# Recognition of ribonuclease VapC by a helical minibinder

The target, ribonuclease VapC from an unclassified Sphingopyxis: MTTVLDASAILALLLDETGSNIVLDQLADAHLSTVNMSEAIAKLAERGIGTGQVRRQIERLELHIHDFDADQAERAAALRPLTKPFGLSLGDRACLALAQRLGVPVLTSDRRMADAAPAADLQIDTIR

The starting binder, 75 residues long: HLTPEERKLILANIVGKDIRKNPEELKFLVEVLKERHGIEATPDEALKIIAGYSLKEFFSIVFEATRRVEEAAAQ

The two are predicted to dock like this:
């Protein structure tokens, strides 16, 4: 099934956190915004892993990686008033903007993102 | 629905496909497997063996092999 992963989902796979097998099941047709890729790289870099190392591991998973272009920036901005009550970051909205563009569900471990699903008119599934 | 074993095999094939393009990384993978688990393996055997480990250990071995490639390049 085609899905968009946020940073928490890709990290769950790489760190073998609860829900990692759900992410693995979807990996063959998974999509990732470069904004969320950046968040995942930063999180693992805080654990002492080089940023180039993390990027290489993410890229070798053969995910569909999407640049965050001007059209995506506009979509993410339009989501801000709808998602503000849920405290979603720019990175969260970049993830949702990609899912809107593709017309597919989001996978996340973030309950706040899942709670925003009706407001964003998206399917958002938690991995745990 | 895939079994956990089938899922790990798929992951090992995807990651292994890329690792095989870099002989130095594949060499370090074999070395890390031997150091950590005492297993002497060919490159193809090594990828299959680590696919049987937990995802935590699988990625730990792969990350270490990549780190050694970067270290060797930096000298």
């Amino acid at each position: 099934m085609t899905t968009v992963l946020d940073a928490s989902a890709i990290l769950a796979l790489l760190l073998d956190e609860t829900g990692s097998n759900i992410v693995l099941d979807q990996l063959a047709d998974a999509h990732l915004s470069t904004v969320n890729m950046s968040e995942a790289i930063a999180k693992l870099a805080e654990r002492g892993i080089g940023t180039g190392q993390v990027r290489r591991q993410i890229e070798r998973l053969e995910l569909h990686i999407h640049d965050f272009d001007a059209d995506q920036a506009e979509r993410a901005a339009a989501l801000r008033p709808l998602t503000k009550p849920f405290g979603l970051s720019l990175g969260d909205r970049a993830c949702l903007a990609l899912a809107q563009r593709l017309g597919v569900p989001v996978l996340t471990s973030d309950r706040r993102m899942a709670d925003a699903a009706p407001a964003a008119d998206l399917q958002i599934d938690t991995i745990r | 629905h895939l079994t956990p074993e089938e899922r790990k095999l798929i992951l090992a094939n995807i990651v292994g496909k890329d690792i095989r393009k870099n002989p130095e990384e594949l060499k370090f993978l074999v070395e890390v497997l031997k150091e950590r688990h005492g297993i002497e393996a060919t490159p193809d055997e090594a990828l299959k063996i680590i696919a049987g480990y937990s995802l935590k250990e699988f990625f730990s071995i792969v990350f270490e092999a990549t780190r050694r490639v970067e270290e060797a390049a930096a000298q």

The site was largely helical, combining nonpolar target residues (L13, L14, L24, I49, L61) with acidic (D16, D25, E62), basic (R56, R60) and neutral polar ones (Q53, Q57). The binder met it mainly through helices 1 and 4. All structures and binding effects described here were computed, not measured.

Each mutant was made from the best design so far, the incumbent, and its substitutions were kept only if it was predicted to bind better. Residues belong to the binder unless identified as the target's.

## 1. K8Y

Scoring placed K8Y far below the incumbent, the starting design. K8, in helix 1, had only grazed target L24, yet the tyrosine mutant could not be positioned reliably on the target. So slight a contact does not explain so large a loss.

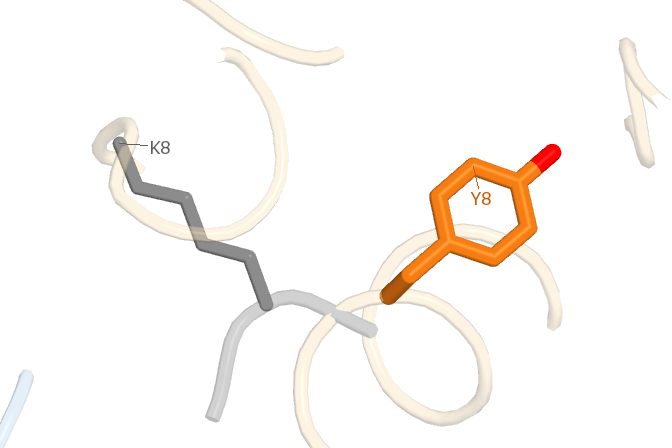
K8Y, with the old side chain gray and the new one orange; target residues, blue in close-ups, are here too distant to appear. Here and below, any dashes link polar atoms that lie close in one sampled model; the discussion ignores those that don't recur across predictions.

## 2. F59I

Introducing F59I greatly decreased predicted affinity. F59, in helix 4, had rested against target L13, L14 and L61, and with isoleucine no dependable binding mode emerged. Hydrophobicity alone was apparently insufficient: a shorter, branched side chain may not span three leucines as a phenyl ring can.

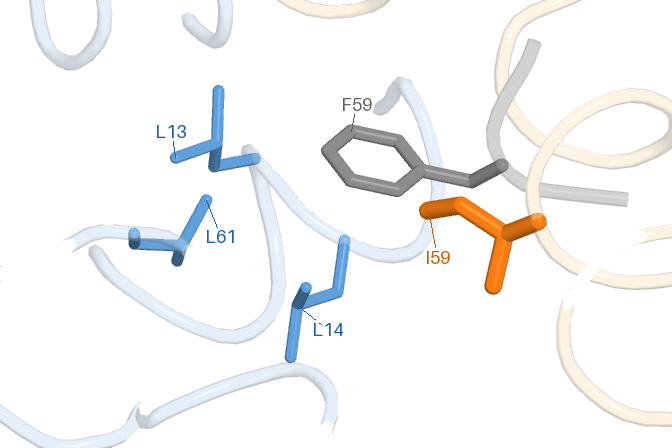
F59I beside target L13, L14 and L61.

## 3. F59Y

For the F59Y mutant, the interface was predicted to bind far worse, and its geometry was uncertain. Tyrosine retained the ring that had met the target's leucine cluster but added a hydroxyl. Burying that group among side chains unable to hydrogen-bond with it would plausibly be costly.

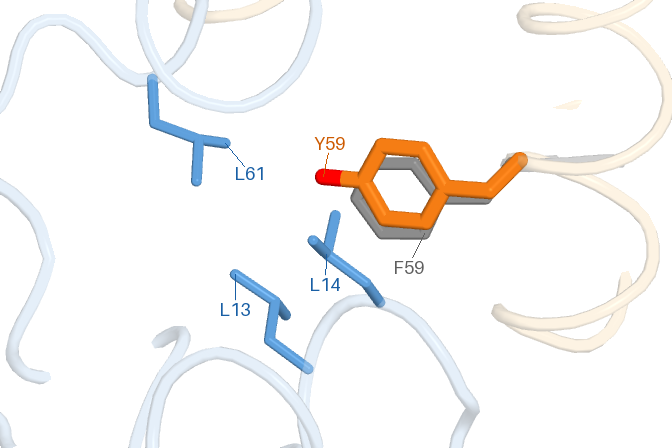
F59Y with target L13, L14 and L61.

## 4. R67I

R67I ranked below the incumbent in predicted binding. R67, in helix 4, had only brushed target Q53, and the mutant's placement was unresolved. A long polar side chain may suit this interface margin better than a branched hydrocarbon, though the contacts offered little evidence.

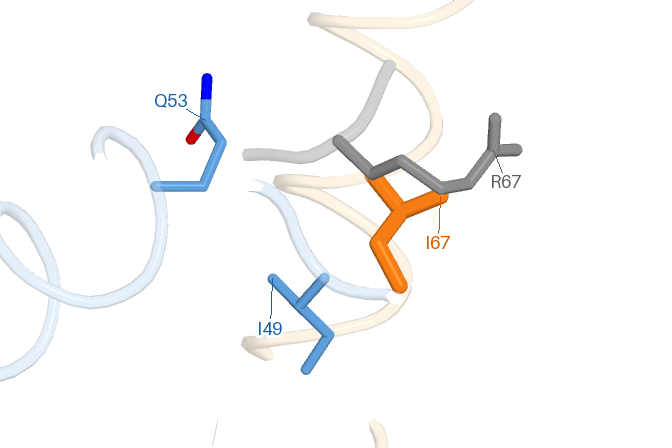
R67I near target I49 and Q53.

## 5. E25H

The E25H substitution sharply lowered computed affinity. From helix 2, E25 had formed salt bridges with target R56 and R60, whereas the mutant yielded no trustworthy complex. Histidine, shorter and usually neutral, was presumably a poor replacement for a carboxylate facing two positive charges.

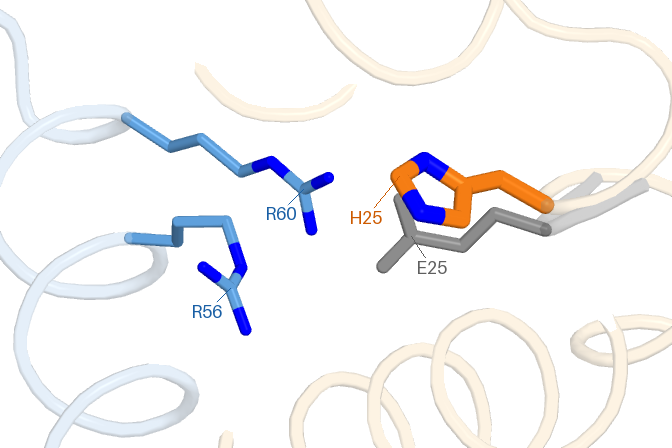
E25H beside target R56 and R60.

## 6. D18V

With D18V, the modelled interface bound far worse. D18, in helix 1, had lain against target R60 and formed a salt bridge with it; the mutant found no convincing fit. Valine offers an arginine neither charge nor a hydrogen-bonding group, and either deficiency could have mattered.

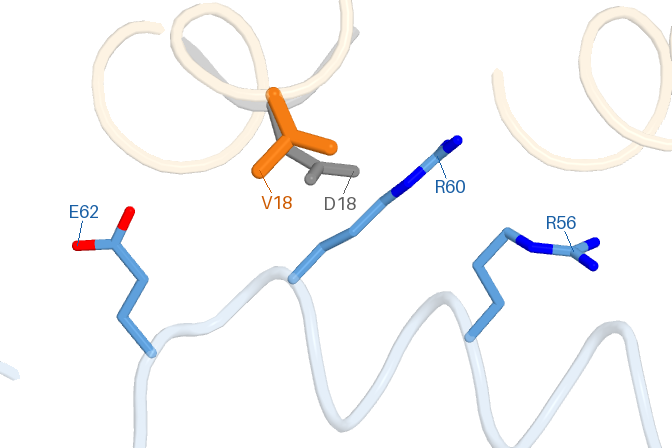
D18V with target R56, R60 and E62.

## 7. F59S

The calculation put F59S far below the incumbent and left its orientation on the target in doubt. Small, polar serine could hardly replace the ring's contacts with target L13, L14 and L61. Together with isoleucine and tyrosine, it suggested that this patch selected for both shape and nonpolar character.

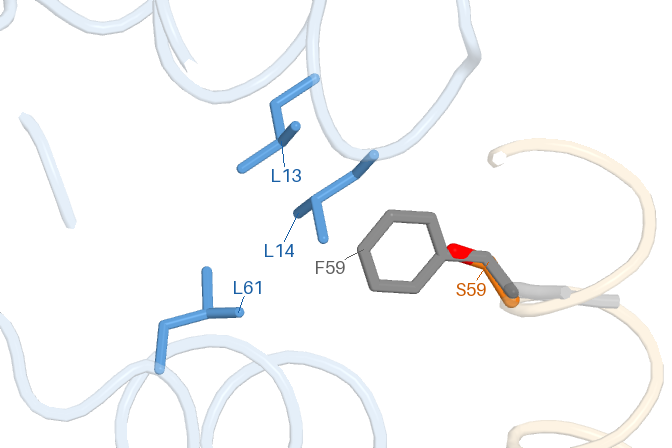
F59S, laid onto the earlier design's pose, with target L13, L14 and L61.

## 8. R67T

Introducing R67T decreased predicted affinity. As with isoleucine, no reliable complex showed what became of the glancing contact with target Q53. Both replacements are shorter than arginine and branch at the β-carbon, so lost reach or a less stable helix 4 may have contributed.

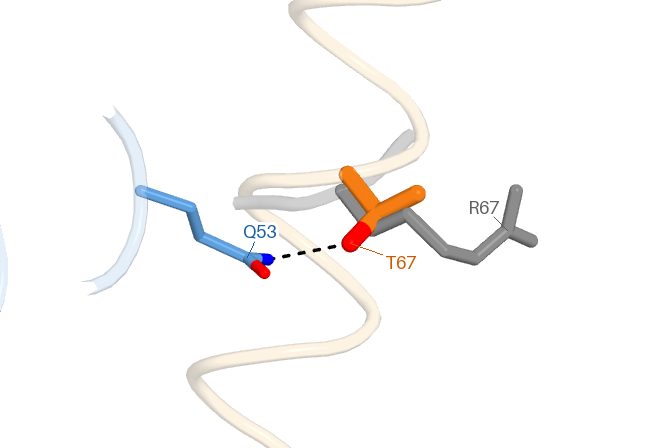
R67T near target Q53.

## 9. E25D

The E25D mutant was expected to bind worse, and its contacts could not be assigned with confidence. Aspartate preserved the charge that had paired with target R56 and R60, but on a side chain one methylene shorter. Reach therefore seemed to matter as well as charge.

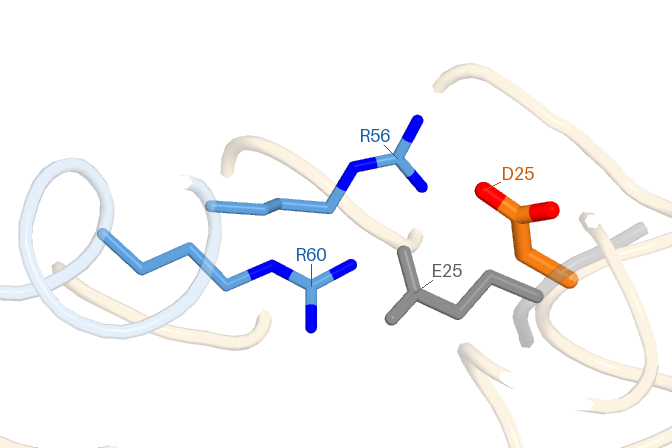
E25D with target R56 and R60.

## 10. R7Y

Scoring placed R7Y below the incumbent. R7, in helix 1, had contacted target L24 and made a salt bridge with target D25; the mutant had no well-defined bound arrangement. Tyrosine can supply packing surface but no positive charge, which probably accounted for the decline.

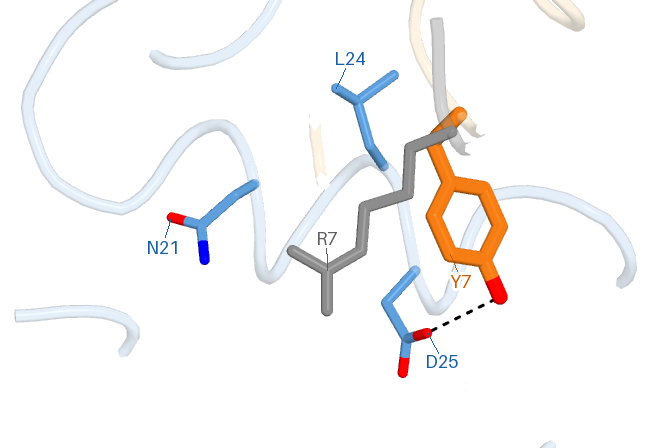
R7Y beside target N21, L24 and D25.

## 11. I10K/T66D

Introducing I10K/T66D increased predicted affinity, and this mutant became the incumbent. In helix 4, T66 had touched target Q53 and hydrogen-bonded to target Q57. D66 stayed against target Q53, moved its hydrogen bond to that residue and added a salt bridge with target R56. One turn along, E70 also paired with target R56 while giving up its packing against target Q53.

Position 10, in helix 1, made no persistent target contact as either residue. The two carboxylates around one arginine were thus the likelier source of the gain, although neither substitution was tested alone.

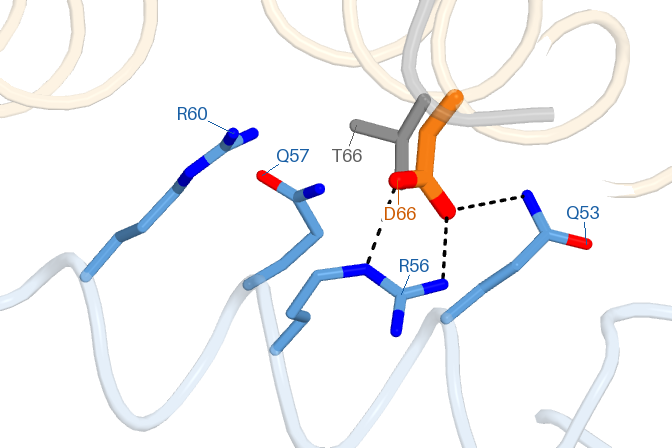
T66D with target Q53, R56, Q57 and R60.

## 12. F63K

For F63K, predicted binding was far worse than for the new incumbent, and no credible docking emerged. F63, one turn from F59 in helix 4, had nestled against target I49 and Q57, with a backbone hydrogen bond to target Q53. Lysine probably sacrificed that broad packing while bringing a charge to a partly nonpolar surface.

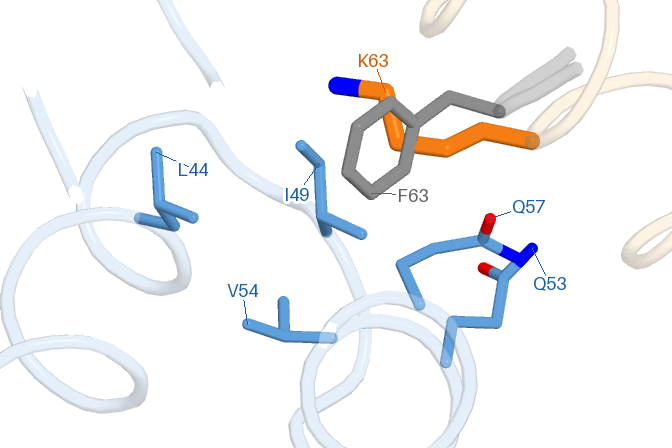
F63K among target L44, I49, Q53, V54 and Q57.

## 13. I14N/D66E

The calculation ranked I14N/D66E below the incumbent. In helix 1, I14 had packed against target E62, which N14 scarcely reached. E66 preserved the salt bridge with target R56 and lay against it, but lost the hydrogen bond to target Q53.

Elsewhere, L11 gained contact with target L27 and L61, and V15 with target R60, while F59 parted from target L13. The added packing evidently did not compensate, but the loss could not be assigned to either substitution.

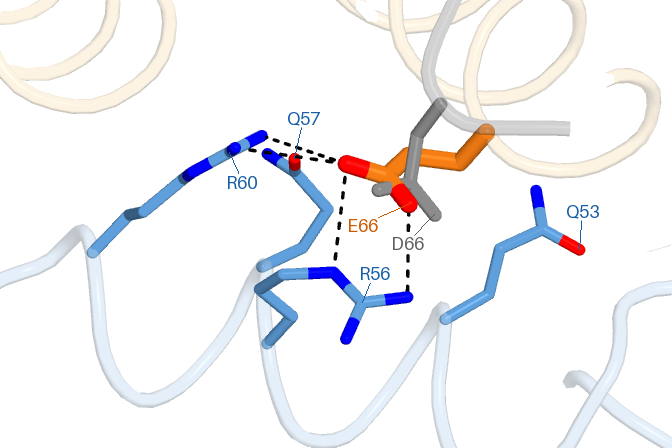
D66E with target Q53, R56, Q57 and R60.

## 14. Y53L

The Y53L substitution raised computed affinity and joined I10K/T66D in the incumbent. Neither tyrosine nor leucine at this loop position touched the target consistently. The changes appeared near the binder's N-terminus, where L2 gained packing and a backbone hydrogen bond with target D25, and R7 shifted its packing from target D25 to N21. The effect was presumably indirect, perhaps an adjustment in how the binder's helices sat together.

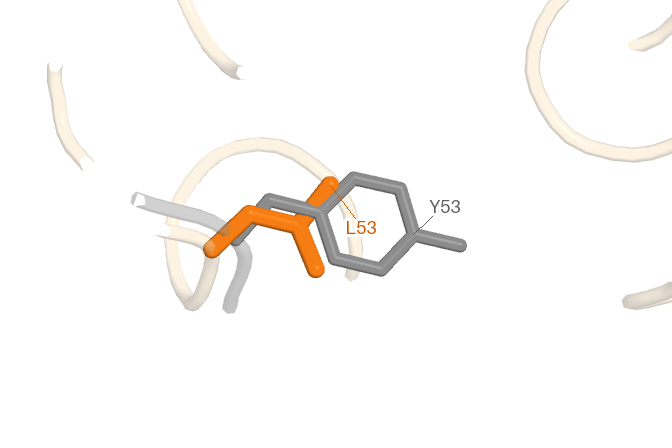
Y53L, with no target residue near enough to be drawn.

## 15. F59R/F63D

The F59R/F63D interface was predicted to bind far worse and could not be modelled with confidence. In the incumbent, F59 had covered target L13 and L14, while F63 met target I49, Q53, V54 and Q57. Charged groups are costly to strip of water, and these probably suited the nonpolar surfaces poorly, consistent with the earlier single substitutions at both positions.

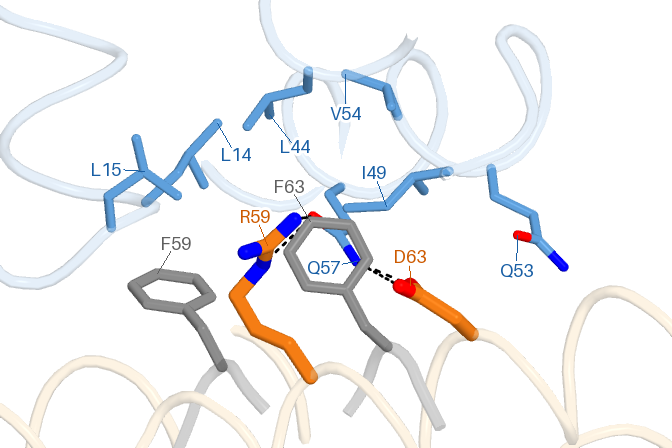
F59R/F63D with target L14, L15, L44, I49, Q53, V54 and Q57.

## 16. D18S

Scoring placed D18S above the incumbent, and it was carried forward. Serine replaced the aspartate's packing and salt bridge at target R60 with a hydrogen bond. I19 also lost its packing against target R60, as did D66 against target Q53.

The contacts alone did not explain the gain. Read alongside D18V, however, the result suggested that position 18 needed a small polar partner for the arginine, but not a charge. Serine may be cheaper to desolvate, and E25 already offered target R60 a carboxylate.

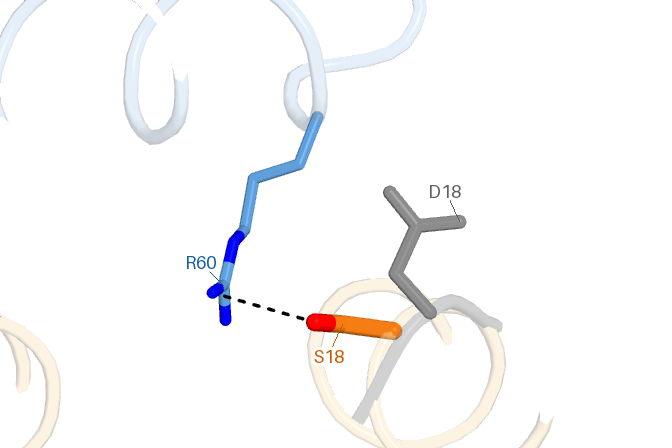
D18S beside target R60.

## 17. A12K/V62L

Introducing A12K/V62L greatly reduced predicted affinity. Position 12, in helix 1, had no lasting target contact before or after. In helix 4, V62 had skimmed target Q57 and R60, and L62 skimmed only the glutamine.

L2 lost its packing and backbone hydrogen bond with target D25, and K10 lost a hydrogen bond it had by then formed to the backbone of target L24. R7 and D66 regained packing against target D25 and Q53, respectively. Either larger side chain might have disturbed the seating of helix 1.

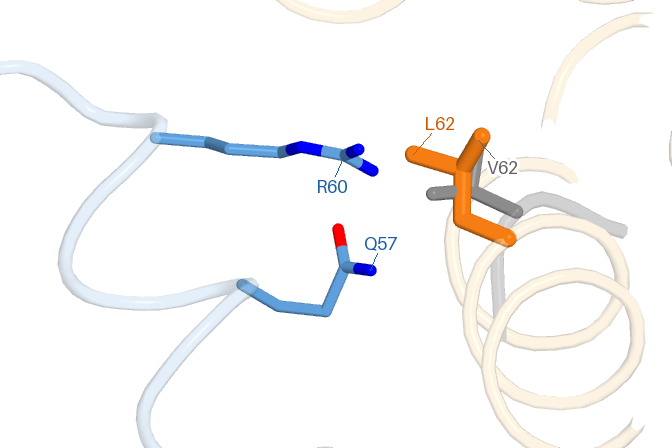
V62L near target Q57 and R60.

## 18. G16E/V69A

For G16E/V69A, the modelled interface bound far worse. Neither position 16 in helix 1 nor position 69 in helix 4 engaged the target steadily in either design, and the only change was added packing of S18 against target R60. The contacts left this result unexplained; an effect on the binder's own fold was one possibility.

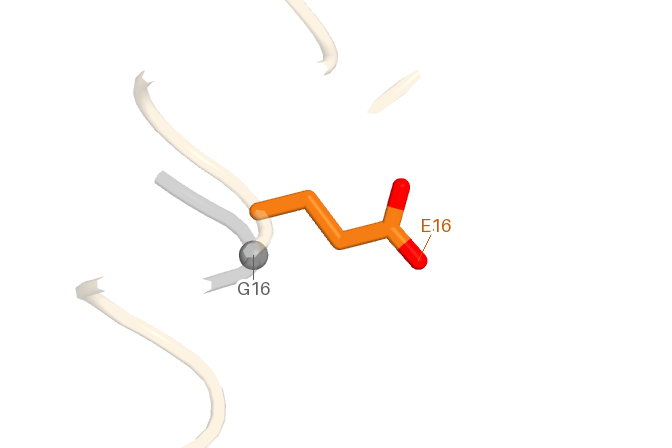
G16E, with no target residue close enough to appear.

## 19. K21A/F63M

K21A/F63M ranked below the incumbent in predicted binding. Position 21, in helix 1, lacked a regular target partner as either residue. M63 retained the contacts with target I49 and Q57 and the backbone hydrogen bond to target Q53, but lost target V54.

The backbone hydrogen bond between L2 and target D25 also disappeared, as did packing of K10 against target L24 and I14 against target R60, although V15 gained contact with that arginine. Methionine seemed an incomplete substitute for the ring, but K21A may have contributed.

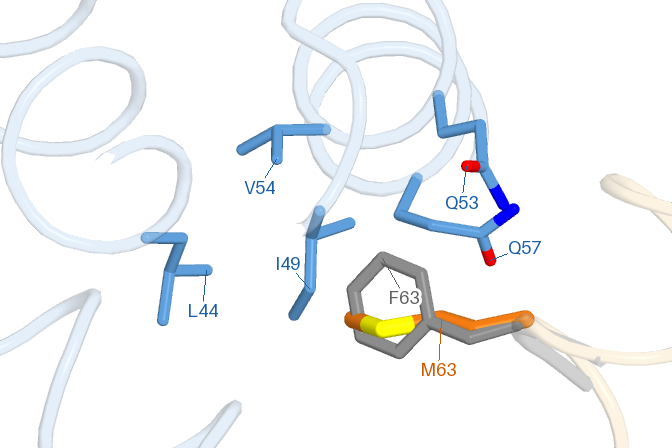
F63M among target L44, I49, Q53, V54 and Q57.

## The final design and the target's preferences

The best design carried I10K/D18S/Y53L/T66D. It was predicted to bind far better than the starting binder, through a confidently modelled interface.

Its sequence: HLTPEERKLKLANIVGKSIRKNPEELKFLVEVLKERHGIEATPDEALKIIAGLSLKEFFSIVFEADRRVEEAAAQ

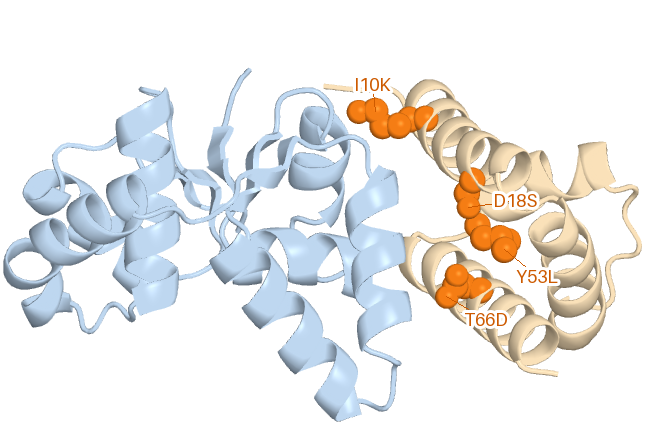
The final complex, with the target pale blue, the binder pale orange and the side chains that differ from the start as orange spheres.

The predictions favored a nonpolar center built on two phenylalanines in helix 4: F59 against target L13, L14 and L61, and F63 against target I49, V54 and Q57. L11 and L55 extended the packing to target L24, and K56 made a backbone hydrogen bond with target D16, though these three positions were never varied.

Around that center, they favored complementary polar groups: glutamate at 25 and serine at 18 for target R60, aspartate at 66 alongside E70 for target R56, and arginine at 7 for target D25. D66 was favored in company with K10, which ultimately hydrogen-bonded to the backbone of target L24. Away from the interface, leucine was preferred to tyrosine at 53.

The predictions argued against replacing either phenylalanine, shortening or neutralizing E25, and placing tyrosine at 7 or 8, valine at 18 or a β-branched residue at 67. They also disfavored the pairs I14N/D66E, A12K/V62L and G16E/V69A, the last two a warning that positions with little target contact were not necessarily free to change.